# Walking through a minibinder's interface with an ABM domain

The starting design is a 93-residue minibinder that lays two helices against an ABM domain-containing protein from Pseudomonadota. Every structure and outcome here is a computed prediction, and none has been tested experimentally.

Target sequence: MFVLLVELQADQGRSEELESLLRSLVALAEHEPGTLFYAVQRPQVETDTFVLYEYYEDKAAWETHMNSEPVQNKIKCFESLLKVSPKIIFHDVVSATAISNGPRT

Starting binder sequence: DEEDDADDIFLYFMVWMFMRFRRRLRRRLREAKEELKEAEAEGAEGEEEEEEAEEEIEELERFLREEQERFLEFLRQFAALRRRERLARRRAQ

Here is the predicted structure of the unmutated complex.
């Protein structure tokens, strides 16, 4: 598995636009075969911060996601929507329950 | 190969984004410093604006330091990622 956490901080007044963009990234990720889990959430006490948990089958699946034209077009918008650069942390999985092809499907 | 090309593309994107954010923060800092100079020239009448500008300067200087630290940490992580990829390729061959 290839796993990263992404923290995004919306610029003042841009949280709703950033949320809309991130929802569209989730929609794209839902149709990507190598994307195992792609979740966008917010800290309960903050209003301009978003946290993404991204789980991929392997690094090649992550590269496919990052290099796809629809994804590239969306992440270009970060420059105008964020107050600071994305914080990205790559992780090793120490332990996890099974991640299936969608408990919902 | 293609994996190296993808890593280079992502690295260039992250560098580009960092430079854009750093440039924007530096511009805001210059503007805040000009506001401070204007408020100081007003004397007692500019005292509130002077305090506001000083607070903004401190915040922007903090953001610039944090932005630099964040970028250095990304570079360290990305270098480690590339090293691990090279080792994995050697073991597969």
């Amino acid at each position: 598995m290839f796993v990263l956490l992404v923290e995004l901080q919306a610029d003042q007044g841009r949280s709703e636009e950033l949320e809309s963009l991130l929802r569209s990234l989730v929609a794209l990720a839902e149709h990507e075969p190598g994307t195992l889990f792609y979740a966008v959430q917010r800290p309960q006490v903050e209003t301009d911060t978003f946290v993404l948990y991204e789980y991929y089958e392997d690094k090649a699946a992550w590269e496919t996601h990052m290099n796809s034209e629809p994804v590239q077009n969306k992440i270009k918008c970060f420059e105008s929507l964020l107050k600071v650069s994305p914080k990205i942390i790559f992780h090793d999985v120490v332990s996890a329950t099974a991640i299936s092809n969608g408990p919902r499907t | 190969d293609e994996e190296d090309d993808a890593d280079d593309i992502f690295l260039y994107f992250m560098v580009w984004m960092f430079m854009r954010f750093r440039r924007r923060l530096r511009r805001r800092l210059r503007e805040a410093k000009e506001e401070l100079k204007e408020a100081e020239a007003e004397g007692a009448e500019g005292e509130e604006e002077e305090e506001e500008a000083e607070e903004e300067i401190e915040e922007l200087e903090r953001f610039l330091r944090e932005e630099q630290e964040r970028f250095l940490e990304f570079l360290r992580q990305f270098a480690a990622l590339r090293r691990r990829e090279r080792l994995a390729r050697r073991r597969a061959q």

On the binder's first helix, Phe10 rests against target Trp62 and Met66, Met17 against target Phe78 and Pro86, and Phe21 against the target loop around Val84. Binder Arg20 pairs with target Glu79. The second helix follows that loop into a strand: binder Glu67 hydrogen-bonds to target Ser85, and binder Gln77 to the backbone of target Ile88 and Phe90. This design is the first running best.

## 1. Phenylalanine 63 to asparagine

With phenylalanine 63 changed to asparagine, the binder ends up with better predicted binding. The phenylalanine, on the second helix, has no lasting contact with the target, whereas Asn63 sits against target Val84. Binder Arg24 also gains a hydrogen bond to the backbone of target Lys83. A small polar side chain may fit beside this loop more comfortably than an unengaged ring. The edit is carried forward.

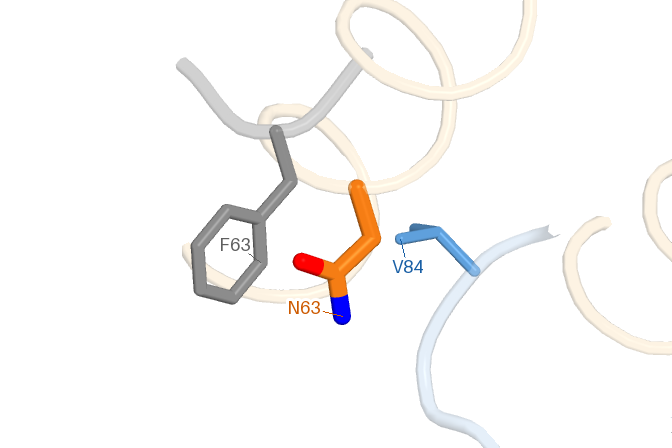
Phenylalanine 63 to asparagine beside target Val84, with the old side chain gray, the new one orange and target residues blue. The close-ups each come from a single predicted structure, whose polar contacts are dashed; only those that persist from model to model count as bonds in the text.

## 2. Phenylalanine 18 to leucine

The phenylalanine 18 to leucine variant is compared with the running best, and its predicted binding is worse. Phe18 reaches from the first helix to target Ser85, while leucine keeps no regular contact. Binder Arg24 also loses its bond to target Lys83. Both side chains are hydrophobic, so the ring's reach probably matters here. Phe18 stays.

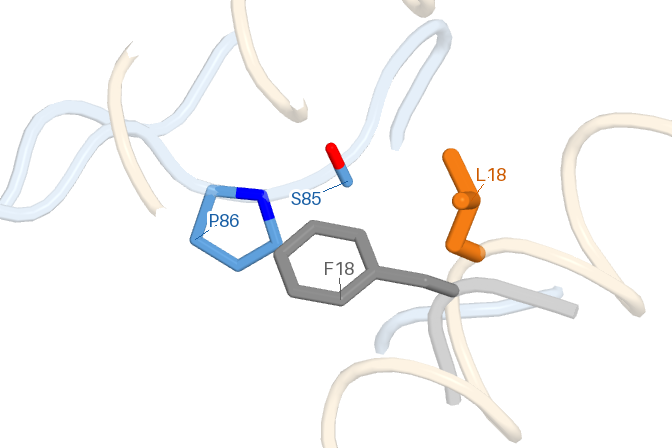
Phenylalanine 18 to leucine, with target Ser85 and Pro86.

## 3. Phenylalanine 13 to methionine

The edit of phenylalanine 13 to methionine is classed as neutral for predicted affinity. On the first helix, Phe13 touches target Ile75 and Lys76, and methionine keeps only Ile75. The bond from binder Arg24 to target Lys83 disappears again, suggesting that its loss alone does not explain the previous result. The running best is unchanged.

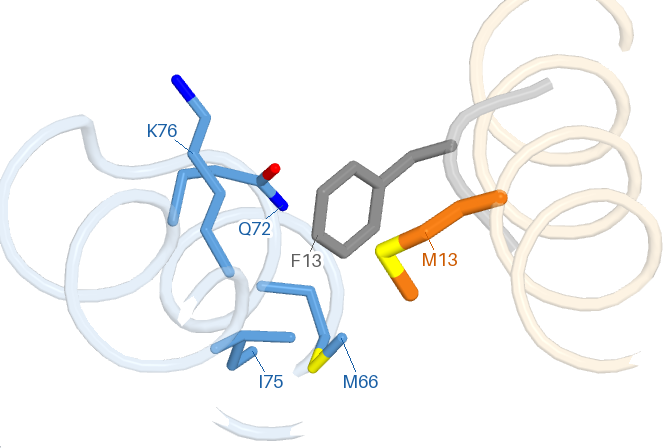
Phenylalanine 13 to methionine, with target Met66, Gln72, Ile75 and Lys76.

## 4. Phenylalanine 74 to tryptophan

Grafting phenylalanine 74 to tryptophan onto the running best greatly loosens its predicted grip. Phe74, on the second helix, lies against target Phe90, while tryptophan meets target Ile88 instead. The double ring may be too bulky to sit well against this strand, though the exchange of contacts does not itself explain so large a drop. The edit is dropped.

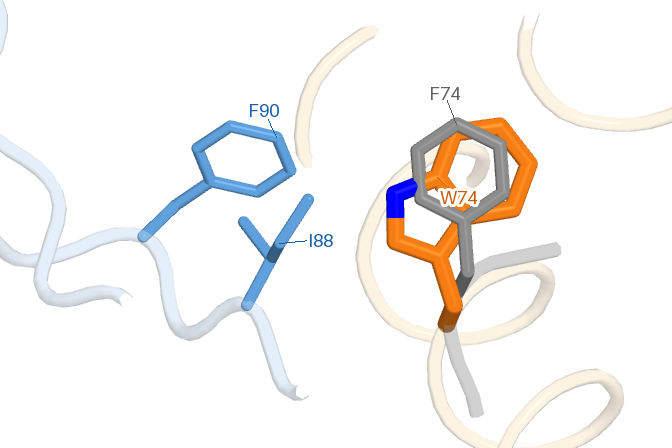
Phenylalanine 74 to tryptophan, with target Ile88 and Phe90.

## 5. Arginine 70 to glutamate

When you change arginine 70 to glutamate, predicted affinity holds. From the second helix, Arg70 forms a salt bridge with target Glu7, touches Val84 and Lys87, and hydrogen-bonds to the Ser85 backbone. Glutamate retains only the contact with Lys87, whose charge it complements. Gains elsewhere may compensate, including a salt bridge from binder Arg24 to target Glu79. Arg70 is retained.

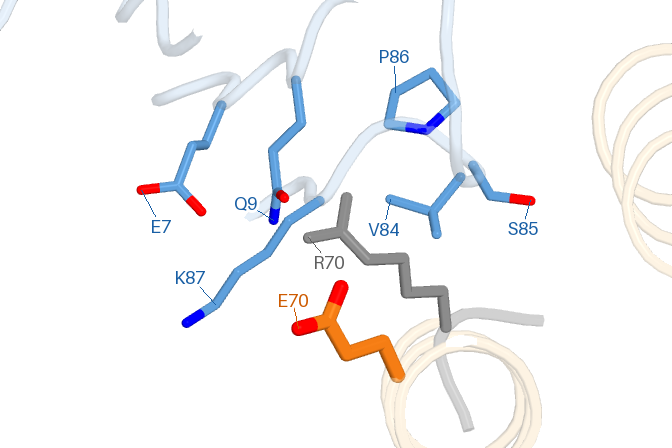
Arginine 70 to glutamate, with target Glu7, Gln9 and Val84 through Lys87.

## 6. Tryptophan 16 to aspartate and methionine 17 to phenylalanine

As for tryptophan 16 to aspartate with methionine 17 to phenylalanine, the binder is predicted to bind worse. Both sit on the first helix. Asp16 gives up the tryptophan's contact with target Lys76, while Phe17 keeps target Pro86 and adds Phe78, Glu79 and Ser85. Nearby, binder Phe21 loses touch with target Ser85.

The new ring may crowd its neighbor, or aspartate may be unwelcome near the acidic target Glu79. The effects cannot be separated, and neither edit is kept.

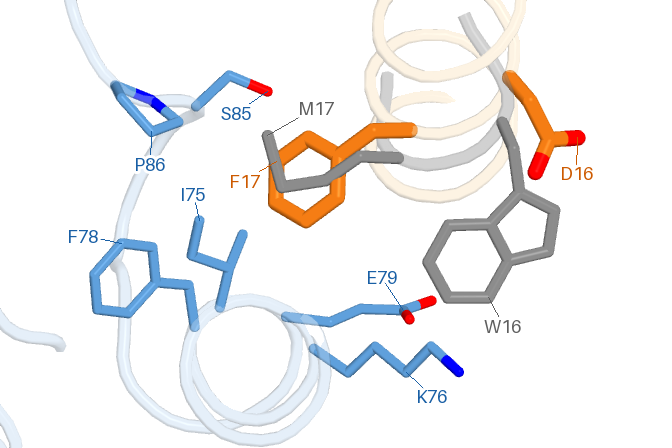
Tryptophan 16 to aspartate and methionine 17 to phenylalanine, with target Ile75, Lys76, Phe78, Glu79, Ser85 and Pro86.

## 7. Glutamate 3 to serine and phenylalanine 21 to isoleucine

The variant combining glutamate 3 to serine and phenylalanine 21 to isoleucine is predicted to bind better than the running best. At the start of the first helix, Glu3 has no stable partner, while Ser3 grazes target Lys59 and Glu63. Phe21 spreads across target Phe78, Glu79 and Leu82 through Ser85, whereas Ile21 touches only Val84. Binder Met17 picks up target Phe78 and Glu79, although binder Asn63 loses target Val84.

Isoleucine may let the helix settle differently, and serine removes a negative charge near target Glu63. Either could be responsible, and both are carried forward.

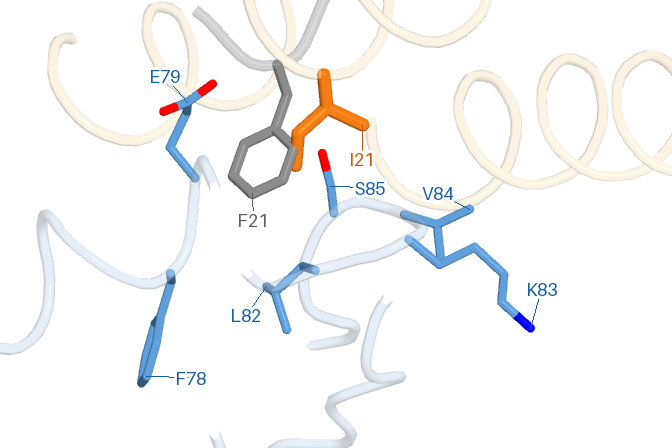
Phenylalanine 21 to isoleucine, with target Phe78, Glu79 and Leu82 through Ser85.

## 8. Arginine 24 to isoleucine and glutamate 67 to glutamine

Together, arginine 24 to isoleucine and glutamate 67 to glutamine are classed as reducing predicted affinity. Arg24, on the first helix, forms salt bridges with target Asp11 and Glu79 and hydrogen-bonds to the backbone of Glu79 and Leu82. Isoleucine merely brushes Glu79. Gln67 preserves the glutamate's contacts with target Ser85, so the lost arginine network is the likelier cause, though it is not tested alone. Both edits are discarded.

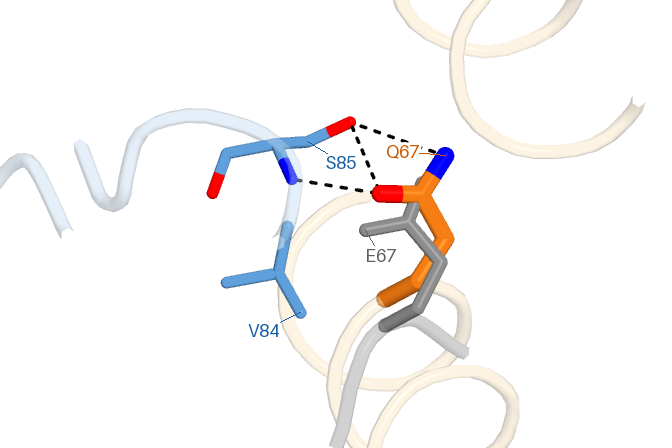
Glutamate 67 to glutamine, with target Val84 and Ser85.

## 9. Glutamate 66 to methionine

Editing glutamate 66 to methionine in the running best leaves its modelled grip about the same. This second-helix position trades a hydrogen bond with target Gln9 for hydrophobic contact with target Val84. Binder Arg70 picks up a hydrogen bond to Gln9, which may help even out the exchange. Glu66 stays.

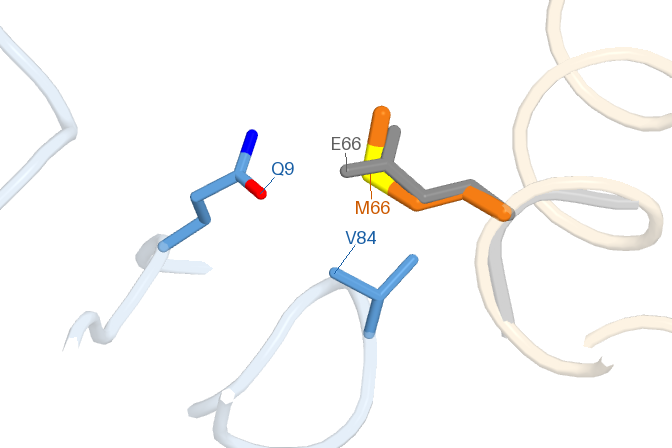
Glutamate 66 to methionine, with target Gln9 and Val84.

## 10. Phenylalanine 74 to methionine

When you change phenylalanine 74 to methionine, computed affinity holds steady. In the current running best, Phe74 rests on target Ile88, and methionine does likewise. A flexible hydrophobic chain seems able to replace the ring, consistent with bulk being the trouble with tryptophan. The edit is not adopted.

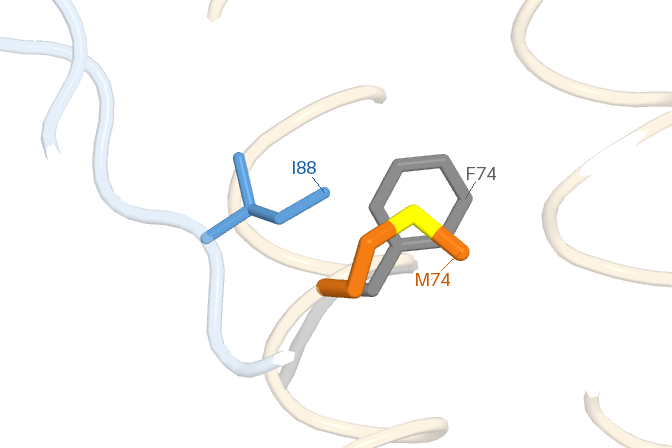
Phenylalanine 74 to methionine, with target Ile88.

## 11. Leucine 25 to glutamine

As for leucine 25 to glutamine, the binder is expected to bind about as well as before. Leu25, on the first helix, only skims target Lys83, while glutamine hydrogen-bonds to its backbone. Such a bond may bring little because both partners must give up bonds to water to form it. Leu25 remains.

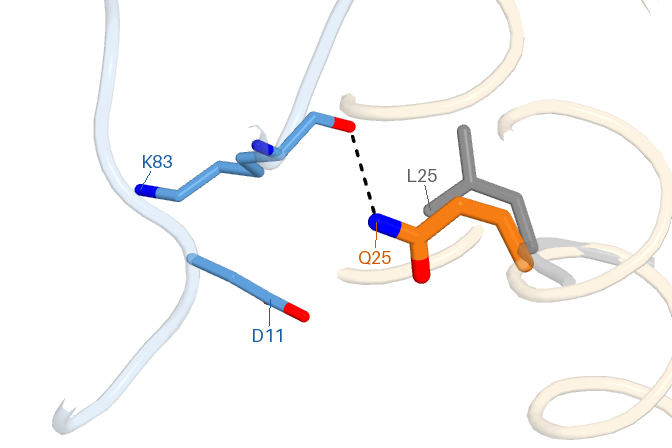
Leucine 25 to glutamine, with target Asp11 and Lys83.

## 12. Phenylalanine 13 to glutamate

Set against the running best, the phenylalanine 13 to glutamate variant has equivalent predicted binding. The ring's contacts with target Ile75 and Lys76 give way to a hydrogen bond with target Gln72. Since methionine is also tolerated, this position appears to accept either polar or hydrophobic contact with the target helix. Phe13 is kept.

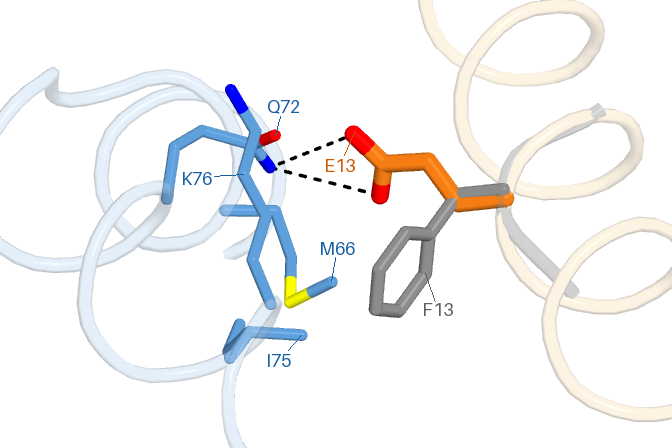
Phenylalanine 13 to glutamate, with target Met66, Gln72, Ile75 and Lys76.

## 13. Isoleucine 21 to tyrosine and leucine 25 to glutamine

Isoleucine 21 to tyrosine with leucine 25 to glutamine is classed as sharply reducing predicted affinity. Tyr21 keeps the contact with target Val84 and adds packing and a backbone hydrogen bond at Lys83, which Gln25 hardly reaches. However, binder Arg20 and Arg24 both lose their salt bridges to target Glu79.

Gln25 alone is neutral, which points to tyrosine or the combination. The larger ring may disturb the neighboring charge pairs, costing more than its new bond returns. Neither edit goes forward.

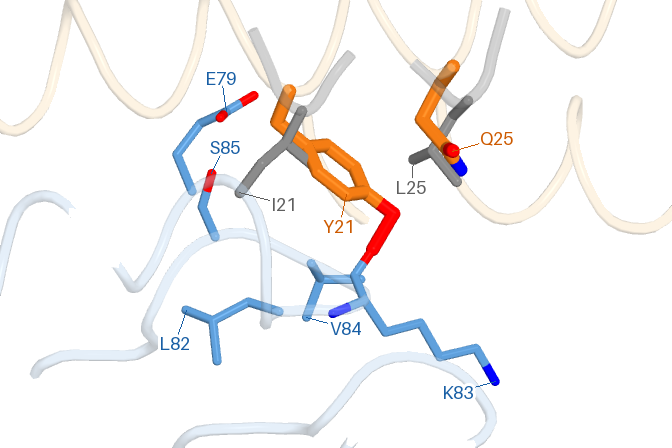
Isoleucine 21 to tyrosine and leucine 25 to glutamine, with target Glu79 and Leu82 through Ser85.

## 14. Glutamate 67 to asparagine

Grafting glutamate 67 to asparagine onto the running best improves its predicted grip. Like glutamate, Asn67 hydrogen-bonds to the side chain and backbone of target Ser85, but its packing shifts from Ser85 to Val84. Binder Glu66 now meets target Val84 too, and binder Arg70 adds contact with target Gln9 and a bond to the Glu7 backbone. A shorter, uncharged side chain may let the second helix lie more snugly along the loop. The edit is carried forward.

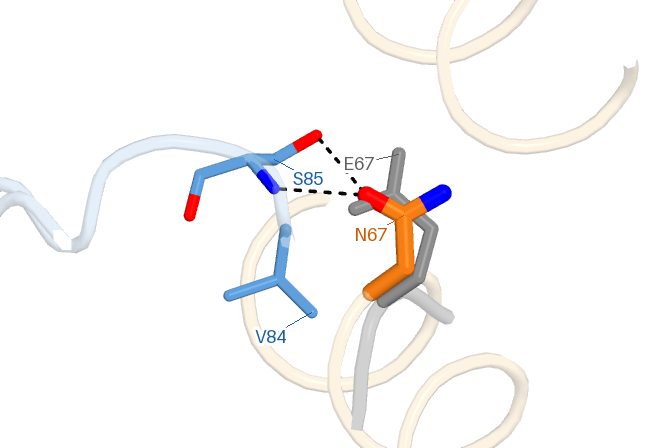
Glutamate 67 to asparagine, with target Val84 and Ser85.

## 15. Phenylalanine 13 to methionine

When you change phenylalanine 13 to methionine in this newer running best, predicted affinity again holds. Phe13 here touches only target Ile75, and methionine adds Gln72 and Lys76. Meanwhile binder Gln77 loses its bond to the target Ile88 backbone, and binder Phe78 leaves target Phe90. The gains and losses may cancel, and Phe13 stays.

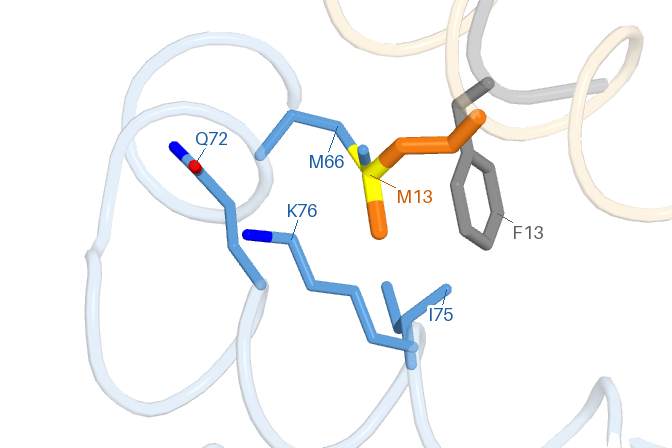
Phenylalanine 13 to methionine, with target Met66, Gln72, Ile75 and Lys76.

## 16. Arginine 70 to asparagine

With arginine 70 changed to asparagine, predicted binding ends up about the same. Asn70 keeps the hydrogen bond to the target Ser85 backbone and lies along Ser85, Pro86 and Lys87, but gives up Glu7, Gln9 and Val84. Alongside the earlier glutamate result, this suggests that the salt bridge to target Glu7 is dispensable. The running best keeps Arg70.

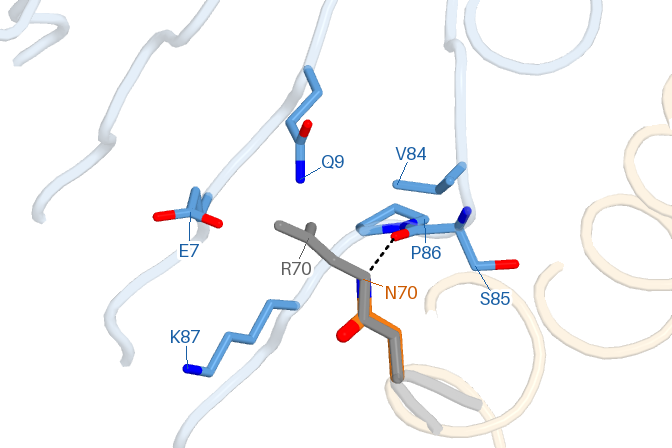
Arginine 70 to asparagine, with target Glu7, Gln9 and Val84 through Lys87.

## 17. Arginine 20 to tyrosine and asparagine 67 to leucine

The variant with arginine 20 to tyrosine and asparagine 67 to leucine is judged equivalent to the running best in predicted binding. Tyr20 still leans on target Glu79 but cannot form the salt bridge, and binder Arg24 loses its own bridge there. Leu67 rests against target Val84 and Ser85 without the asparagine's hydrogen bonds.

Leucine resembles asparagine in size, so fit may matter more than hydrogen bonding here, although one edit could mask the other. The result also suggests that lost Glu79 bridges do not fully explain design 13. Neither edit is kept.

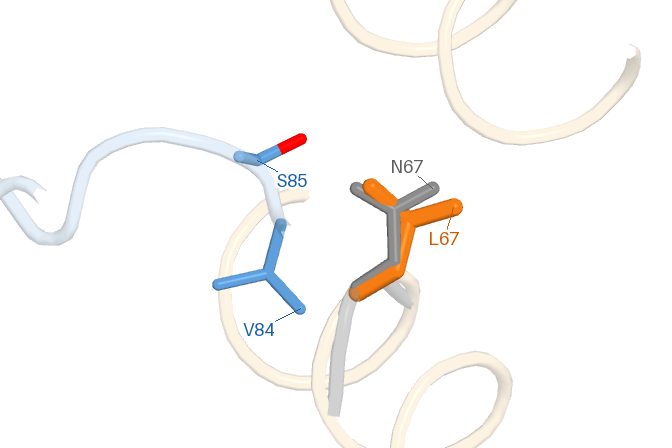
Asparagine 67 to leucine, with target Val84 and Ser85.

## What this target wants from a binder

The overall best is design 14, which is predicted to bind far better than the start and has a confidently modelled interface. It carries glutamate 3 to serine, phenylalanine 21 to isoleucine, phenylalanine 63 to asparagine and glutamate 67 to asparagine.

Final binder sequence: DESDDADDIFLYFMVWMFMRIRRRLRRRLREAKEELKEAEAEGAEGEEEEEEAEEEIEELERNLRENQERFLEFLRQFAALRRRERLARRRAQ

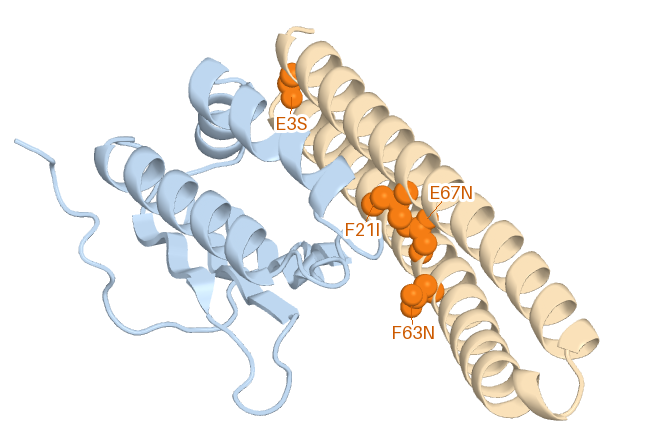
The final complex, with the target pale blue, the binder pale orange and side chains that differ from the start as orange spheres.

The predictions favor a hydrophobic face bordered by polar contacts. Binder Phe10, Met14, Met17, Phe74, Phe78 and Leu81 cover a target surface that includes Trp62, Met66, Phe78, Pro86, Ile88 and Phe90. Binder Gln77 bonds to the target strand's backbone, and binder Ser3, Asp7 and Glu85 engage target Lys59. Most of these positions are never edited, so their importance is inferred from the structure.

Around the target's Val84 and Ser85, the predictions favor compact, uncharged binder side chains: asparagine at 63 and 67, and isoleucine at 21, whose benefit is seen only together with Ser3. They also favor keeping the ring at binder position 18, a moderately sized hydrophobic residue at 74, and probably arginine at 24, facing target Asp11 and Glu79. Binder positions 13, 25, 66 and 70 tolerate the single edits tried.

The edits to avoid are tryptophan at 74, leucine at 18, aspartate at 16 paired with phenylalanine at 17, and probably tyrosine at 21 and isoleucine at 24. Extra contacts alone are a poor guide on this surface, where the predictions appear to favor side chains that fit without crowding their neighbors.